Replacements in a nanobody against a rhodanese domain-containing protein

The target is a rhodanese domain-containing protein from Candidatus Kaiserbacteria bacterium.

Target sequence: MFGFSLSPKEVSVKEAFEKIGADGHILLDVRTPGEVREVCVAGSKNISLELLENALEDLRGYTSIHVLCRSGSRSAYATQILHSNGITQAKNVAGGMIAWQQESLPTTRG

Starting nanobody, numbered sequentially rather than by an antibody scheme: QVQLQESGGGLVQPGGSLRLSCAASGSIIRIYISGWYRQDPGKGRELVALITRNGIINYAGSVKGRFTISRDNAKNTVYLEMSSLKPEDTAVYYCNAYVRLRGKPLEEFWGQGTQVTVSS

The two are predicted to dock like this:
């Protein structure tokens, strides 16, 4: 019945990069502050996974949310938390920082 | 073609203030990310502050509370207000921007740098 395809709740790192700065959009990095200090995406906002539920009301105001972590695993879980709390516009960034760096997209230190 | 022009650097005493400006010119459709990096002698460039078109701001921990980034999108200009300056803030400050040109993905540009020296 269903074939394997990229989840409609995911975006590529290239798609995530192209949306940085767009009206109503946030690129959310759910990694630890230490990981972000070592390397992060220019223009991302860090809210670590353990603090995510404290930020739900702030996040509801965004019409588009891309969720990023190192490999995509923590951000997939974070996306499920957001969806469970009615923030269904959230999408996971497939491959996380690893894919971001493999594509040579811009990084900085947080 | 896009050019970034920094201004506002100079020599200032510890505790003093400076305001850096970076004006972008050329065939620009939109600036999506802009900001400031700095480079100490013998080290790589490090983020000082950046701002996205929709208002997300990142600061380096060492400058948070002392520096303020802002932008004027109509003038394609980004500003860095630096206060409570310390000798360790001495560096060349570079403007950086990610710009969408007509028909192209976002592209990165750098200015030539402006020297900030904090010394008695």
């Amino acid at each position: 019945m269903f074939g394997f395809s990229l989840s409609p709740k995911e975006v590529s790192v290239k798609e995530a990069f192209e949306k940085i700065g767009a009206d109503g959009h946030i690129l959310l990095d759910v990694r630890t502050p230490g990981e972000v200090r070592e390397v992060c995406v220019a223009g991302s906002k860090n809210i670590s996974l353990e603090l995510l539920e404290n930020a739900l009301e702030d996040l509801r105001g965004y019409t588009s949310i891309h969720v990023l972590c190192r490999s995509g695993s923590r951000s997939a879980y974070a996306t499920q938390i957001l969806h469970s709390n009615g923030i269904t516009q959230a999408k996971n960034v497939a491959g996380g920082m690893i894919a971001w760096q493999q594509e040579s997209l811009p990084t900085t230190r947080g | 073609q896009v050019q970034l022009q920094e201004s506002g650097g100079g020599l200032v005493q510890p505790g003093g203030s400076l305001r850096l400006s970076c004006a972008a010119s050329g065939s620009i459709i939109r600036i999506y990310i802009s900001g400031w990096y700095r480079q100490d002698p013998g080290k790589g460039r490090e983020l000082v502050a950046l701002i996205t078109r929709n208002g997300i701001i990142n600061y380096a921990g060492s400058v948070k509370g002392r520096f303020t980034i802002s932008r004027d999108n109509a003038k394609n200009t980004v500003y860095l207000e630096m206060s409570s300056l310390k000798p360790e803030d001495t560096a060349v400050y570079y403007c950086n921007a990610y710009v969408r040109l007509r028909g192209k993905p976002l592209e990165e540009f750098w200015g030539q740098g402006t020297q900030v020296t904090v010394s008695s």

Every structure and every verdict on binding here comes from computation, and none from experiment.

1. The first mutant is N58S, in CDR2. Predicted outcome: loss of affinity. In the starting design, the binder's Asn58 hydrogen-bonds to the backbone of Gly43 and Ser44, in a loop of the target. With serine there, the complex has no reliable modelled arrangement, so the new contacts cannot be read. Serine can also form hydrogen bonds, but its shorter side chain and lone hydroxyl probably cannot span the backbone as the amide does. The starting design remains the incumbent.

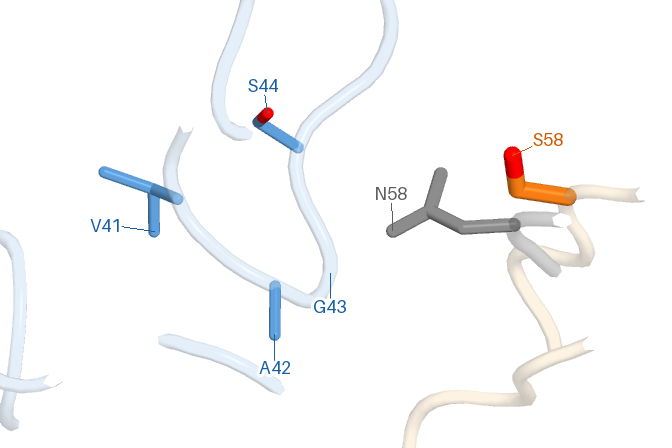
N58S beside target residues Val41 to Ser44, with the old side chain in gray, the new one in orange and the target's residues in blue. Throughout, dashed lines are the polar contacts of just the one model drawn; the text follows the consensus of the predictions, so the two can differ.

2. It would seem that N54Q, also in CDR2, leaves predicted affinity for the target lower. The binder's Asn54 lies against the target's Gly21 and Ala22, hydrogen-bonds to the backbone of Ala22 and His25, and shares a main-chain hydrogen bond with Gly21. The glutamine mutant finds no dependable placement. Since the amide is retained, the likely trouble is geometry, with the extra methylene carrying it past its backbone partners.

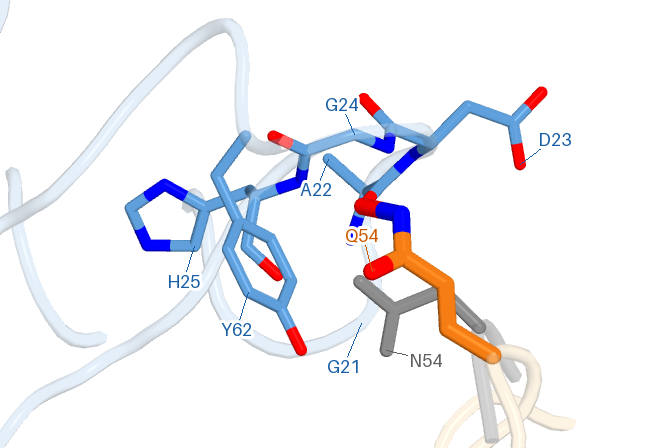
N54Q with the target's Gly21 to His25 and Tyr62.

3. Relative to the incumbent, N54F weakens the predicted association with the target. Again the model cannot place the binder with any certainty. A phenyl ring cannot reproduce the side-chain hydrogen bonds of Asn54, and it needs more room beside the target's Gly21 and Ala22. Taken with the glutamine result, this suggests a site that needs both polarity and short reach. Asn54 stays.

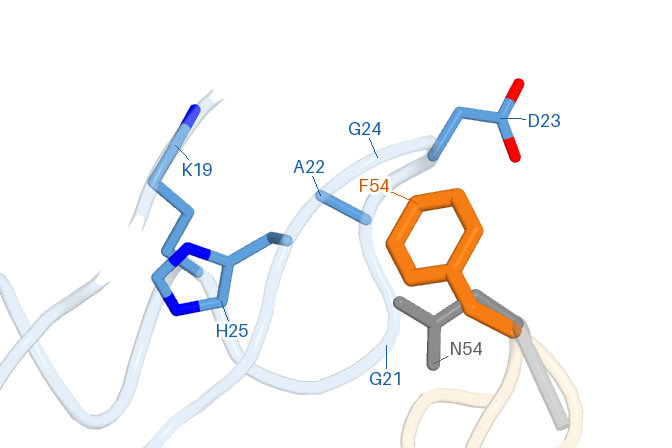
N54F laid onto the earlier design's pose, near the target's Lys19 and Gly21 to His25.

4. In the I28F mutant, predicted recognition of the target is greatly improved over the incumbent. Position 28 is in CDR1, and neither isoleucine nor phenylalanine keeps up any contact with the target, so the contacts do not explain the gain. The aromatic ring might influence how the loop sits on the nanobody, but that is conjecture. The Phe28 design becomes the incumbent.

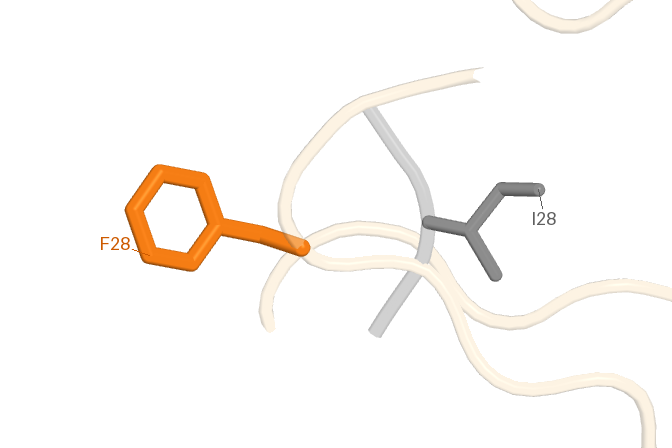
I28F, with the old binder laid onto the new pose and no target residue close enough to be drawn.

5. Against the incumbent, T52H/R53D is predicted to make a much poorer binder. In CDR2, Thr52 rests against the target's Gly43 and Arg53 against its Gly21, and the double mutant has no trustworthy docked position. Histidine puts a ring where a compact side chain meets the target backbone, while aspartate shortens position 53 and reverses its charge. Either could be disruptive, and this mutant cannot separate them.

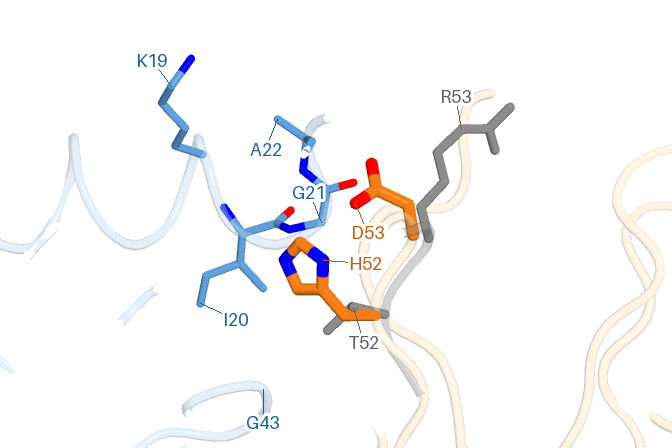
T52H/R53D laid onto the earlier design's pose, with the target's Lys19 to Ala22 and Gly43.

6. Next is T52S/I56F, again in CDR2. Predicted outcome: a large loss of affinity. The binder's Thr52 and Ile56 both touch the target's Gly43, and once they are replaced the binding mode becomes uncertain. Glycine has no side chain, so its neighbours must fit closely against the main chain. Removing a methyl at 52 and adding a ring at 56 may spoil that fit, although neither replacement can be blamed individually.

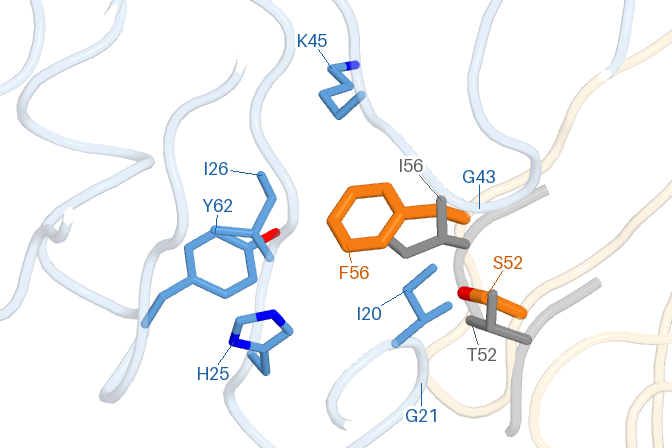
T52S/I56F among target residues including Ile20, Gly21, His25, Gly43 and Lys45.

7. It would seem that L50Y leaves predicted affinity far lower. Leu50, in the binder's CDR2, makes a nonpolar contact with the target's Ala42, and the tyrosine mutant yields no credible complex. A plausible reading is that leucine already fills the space over the small alanine. A longer, rigid phenol would then push the surfaces apart or bury a hydroxyl without a partner.

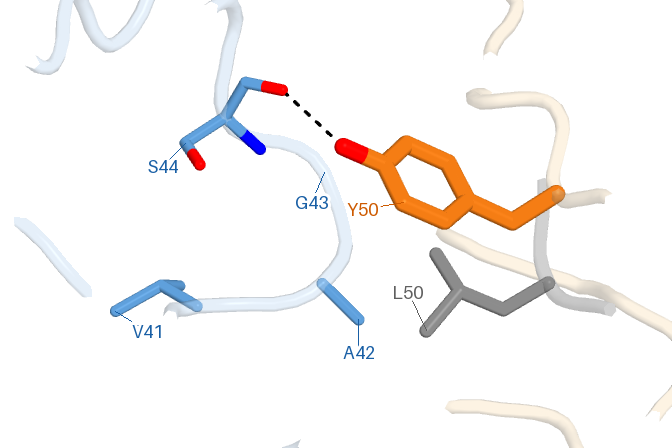
L50Y facing the target's Val41 to Ser44.

8. Relative to the incumbent, Y32R in CDR1 strengthens the predicted association. Tyr32 simply leans on the target's Gly21. Arg32 lies along Gly21 and Ala22 and also hydrogen-bonds to the backbone of Glu18 and Ile20, where a target helix gives way to a loop. Helix ends tend to expose carbonyl oxygens, and a guanidinium group is well suited to donate to them. That apparently outweighs the loss of the main-chain bond between the binder's Asn54 and the target's Gly21. Arg32 joins Phe28 in the incumbent.

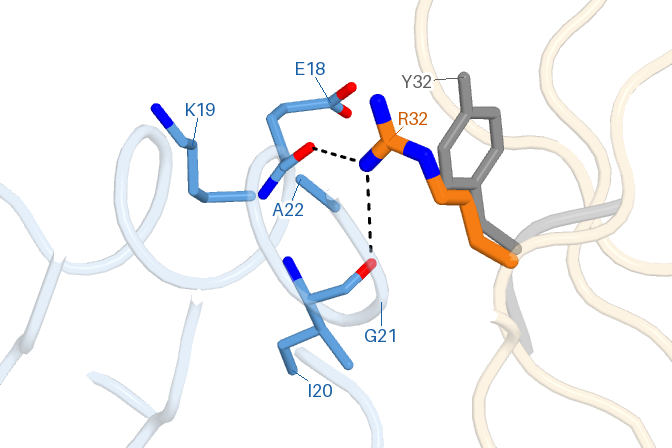
Y32R with the target's Glu18 to Ala22.

9. In the P105I mutant, predicted recognition is poorer than in the incumbent. Pro105, in CDR3, only grazes the target's Glu18, whereas Ile105 sits against it and forms a hydrogen bond to it through the binder's backbone. Meanwhile the binder's Arg100 loses its hydrogen bond to the Glu18 backbone. Proline may be holding CDR3 in a useful shape, and the closer local contact does not seem to repay its removal.

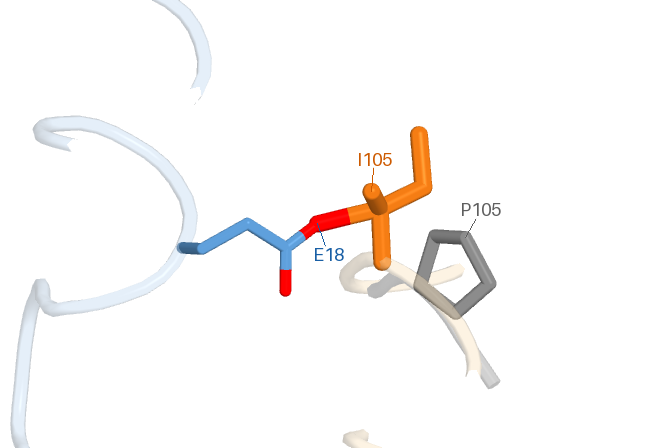
P105I next to the target's Glu18.

10. Against the incumbent, R32K is predicted to give a much poorer binder. Lysine keeps the positive charge but only brushes the target's Glu18, Ile20, Gly21 and Ala22, without the backbone hydrogen bonds that arginine makes. Elsewhere, the binder's Thr52 picks up contact with Ile20 and Asn54 regains its main-chain bond to Gly21, without rescuing the mutant. Charge alone appears insufficient at position 32. The flat guanidinium, with its spread of donors, can probably bridge carbonyls that a single ammonium group cannot.

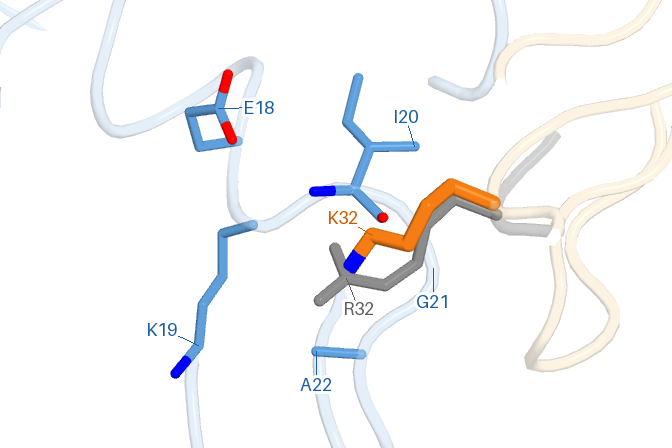
R32K with the target's Glu18 to Ala22.

11. Now take L106A, in CDR3. Predicted outcome: a large loss of affinity. The binder's Leu106 covers Phe17 and Glu18 on the target helix, and its backbone hydrogen-bonds to Glu18. Alanine keeps that bond and still touches Phe17, but no longer rests on Glu18. The binder's Arg32 shifts from Gly21 and Ala22 toward Glu18, Arg100 loses its bond to the Glu18 backbone, and Asn54 recovers its main-chain bond to Gly21. A methyl group probably buries too little of the helix surface to hold the neighbouring contacts in place.

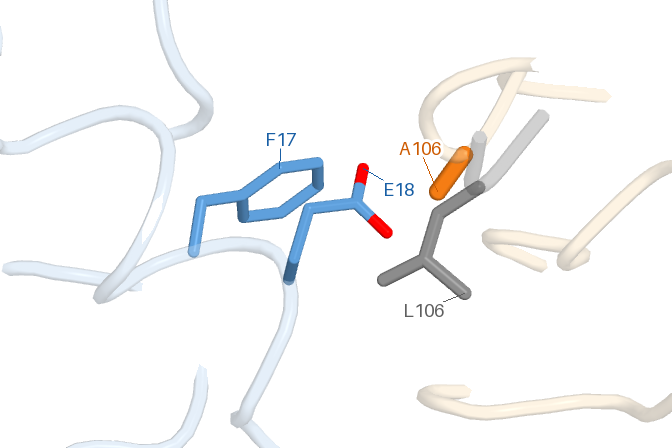
L106A against the target's Phe17 and Glu18.

12. It would seem that V99I leaves predicted affinity about where it was. This CDR3 position has no persistent contact with the target as either valine or isoleucine. Both are hydrophobic and branched at the beta carbon, so an extra methylene away from the interface plausibly matters little. The incumbent keeps Val99.

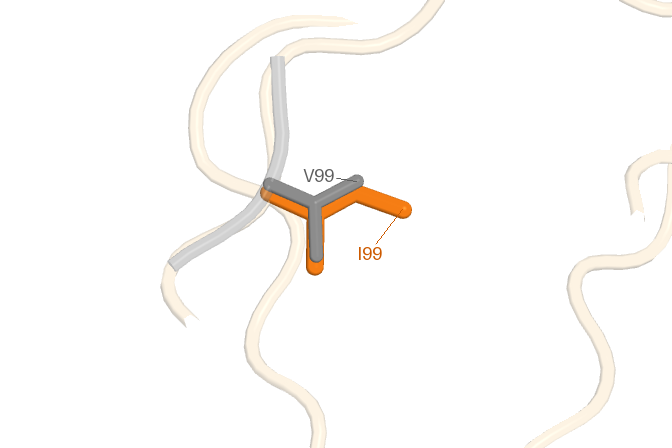
V99I, with no target residue close enough to be drawn.

13. Relative to the incumbent, I56P greatly weakens the predicted association. Ile56 sits against the target's Gly43, while proline makes only glancing contact with Gly43 and Ser44. Proline also restricts the backbone and removes its amide hydrogen, which could distort CDR2 between Asn54 and Asn58. With the earlier T52S/I56F result, this is consistent with a preference for a branched aliphatic side chain here, though only this mutant isolates the position.

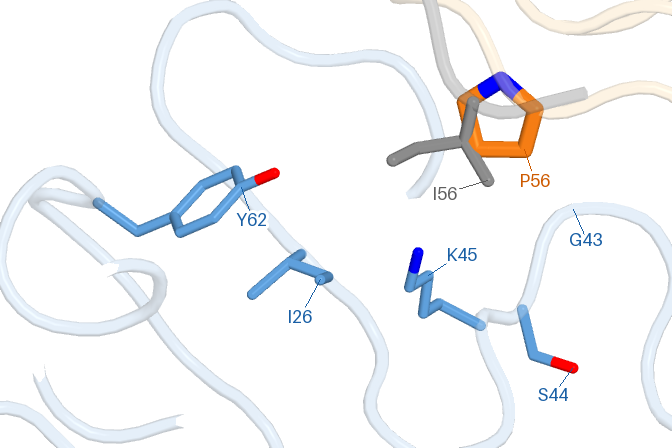
I56P near the target's Gly43 to Lys45, Ile26 and Tyr62.

14. In the L106V mutant, predicted recognition is poorer than in the incumbent, though the drop is smaller than with alanine. Valine retains leucine's contacts with the target's Phe17 and Glu18, including the hydrogen bond from the binder's backbone. The binder's Arg32 gains contact with Ile20, and Arg100 again loses its bond to the Glu18 backbone. The order of leucine, valine, then alanine suggests that the amount of nonpolar surface reaching the helix matters, even when the same residues are touched.

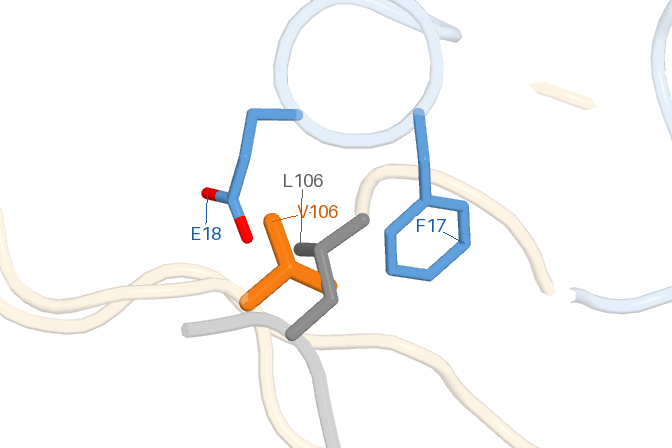
L106V against the target's Phe17 and Glu18.

15. Against the incumbent, R32W is predicted to be a much poorer binder. Tryptophan lies against the target's Ile20 and Ala22, and the binder's Thr52 gains contact with Ile20. Gone, however, are arginine's hydrogen bonds to the Glu18 and Ile20 backbone and its contact with Gly21. Tyrosine, lysine and tryptophan all lack those bonds and all fall short of arginine, which points to backbone hydrogen bonding as the feature this site rewards.

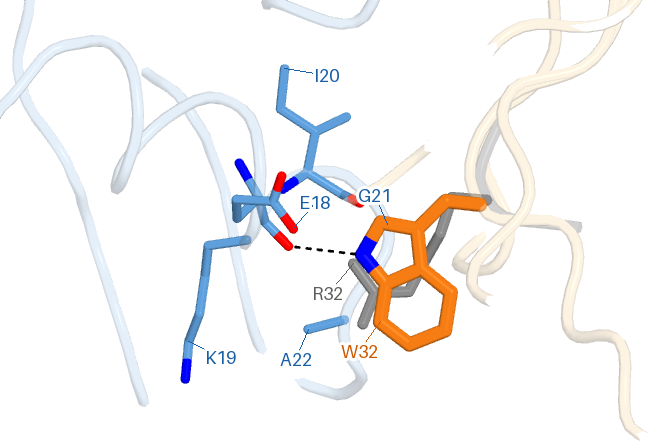
R32W with the target's Glu18 to Ala22.

16. The mutant T52Y/R100Y changes CDR2 and CDR3 together. Predicted outcome: a large loss of affinity. In the incumbent, Thr52 touches the target's Gly43, and Arg100 forms a salt bridge with the target's Glu18 as well as a hydrogen bond to its backbone. No convincing complex emerges for the mutant. Tyrosine cannot supply the salt bridge and may be too large at 52, but the share of each is unknown. Every mutant that alters Thr52 so far carries a second replacement, so the case for threonine is indirect.

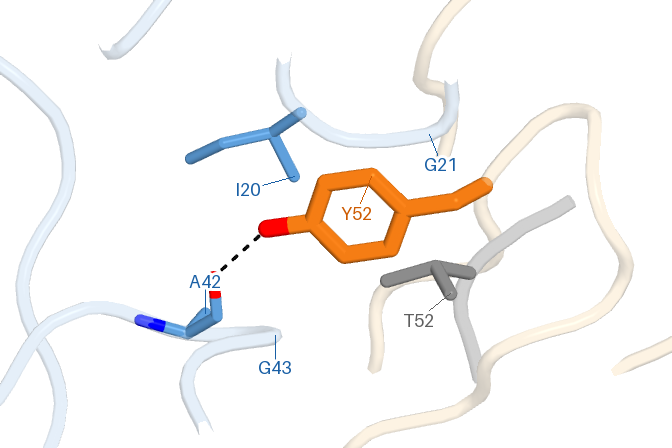
T52Y with the target's Ile20, Gly21, Ala42 and Gly43.

17. It would seem that L106R leaves predicted affinity far lower. Arg106 still lies against the target's Phe17 and Glu18, and it hydrogen-bonds to the backbone of Phe17, Glu18 and Ile20. Leucine's main-chain bond to Glu18 disappears, however, and the binder's Arg32 loses its bond to Ile20, while Thr52 gains contact with that residue. The two arginines may be competing for the same helix end, with like charges close together. As with alanine and valine, the position seems better served by leucine's nonpolar bulk.

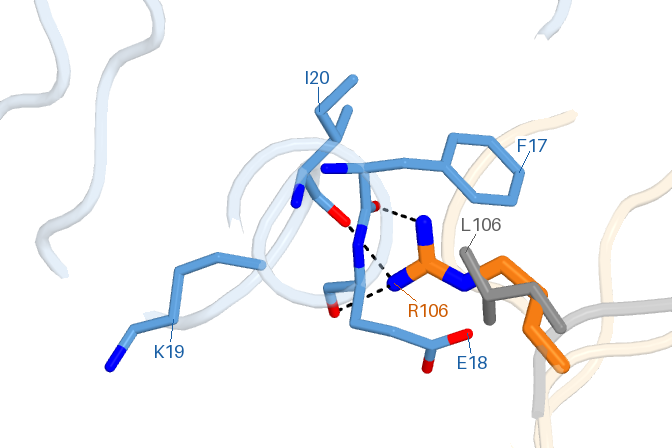
L106R with the target's Phe17 to Ile20.

18. Relative to the incumbent, I31P/E108Q strengthens the predicted association. Neither position 31 in CDR1 nor position 108 in CDR3 has a lasting target contact, before or after. The differences appear elsewhere: the binder's Ile33 gains contact with the target's Phe17, framework Gly61 forms a main-chain hydrogen bond with the target's Arg109, and Thr52 leaves Gly43. Proline might stiffen CDR1, and glutamine removes a negative charge, but the effect looks indirect and cannot be assigned to either. Both replacements are kept.

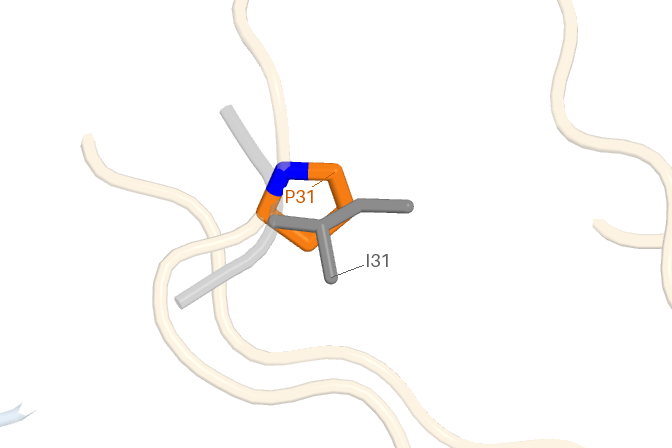
I31P, with no target residue close enough to be drawn.

The best design overall is this last incumbent, I28F/I31P/Y32R/E108Q. It is predicted to bind far better than the starting nanobody, and its interface is modelled with confidence.

Final sequence: QVQLQESGGGLVQPGGSLRLSCAASGSFIRPRISGWYRQDPGKGRELVALITRNGIINYAGSVKGRFTISRDNAKNTVYLEMSSLKPEDTAVYYCNAYVRLRGKPLEQFWGQGTQVTVSS

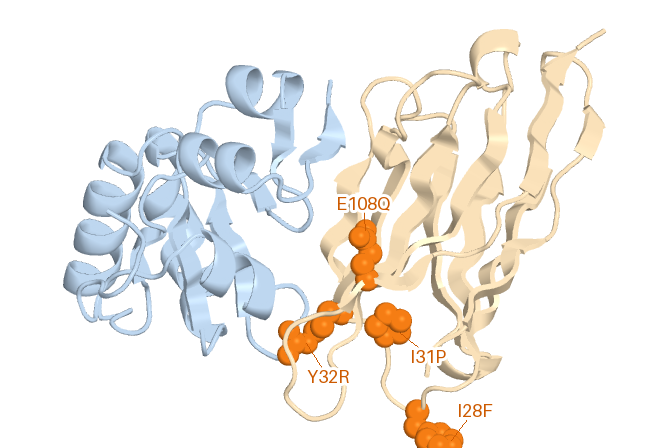
The whole final complex, with the target in pale blue, the binder in pale orange and the side chains that differ from the start as orange spheres.

For this target, the predictions favor a binder that hydrogen-bonds to exposed backbone and fits closely around it. At the helix end and loop running from the target's Phe17 to Ala22, they favor arginine at binder position 32, bonding to the Glu18 and Ile20 backbone, and leucine at 106, covering Phe17 and Glu18. In the final model, the binder's Ile33 and Tyr98 add nonpolar contact with Phe17, Ile33 and Thr52 meet Ile20, Arg53 rests on Gly21, and Arg100 forms a salt bridge with Glu18. None of these supporting residues is tested alone.

In CDR2, the predictions favor short amides and aliphatic side chains. Asn54 bonds to the target backbone at Ala22 and His25, Asn58 does so at Gly43 and Ser44, and Leu50 and Ile56 cover Ala42 and Gly43. The framework extends the interface, with Leu47 against the target's Thr108 and Gly61 bonded to its Arg109. Away from direct contact, the predictions favor Phe28, the Pro31 and Gln108 pair, and keeping Pro105 at the edge, for reasons the contacts leave largely open.

The replacements to avoid, on these predictions, are aromatic rings at 50 or 54, proline at 56, an amide lengthened at 54 or swapped for serine at 58, lysine or tryptophan at 32, and a smaller or positively charged residue at 106. A new hydrogen bond is not enough by itself, especially when it comes at the expense of a neighbour's.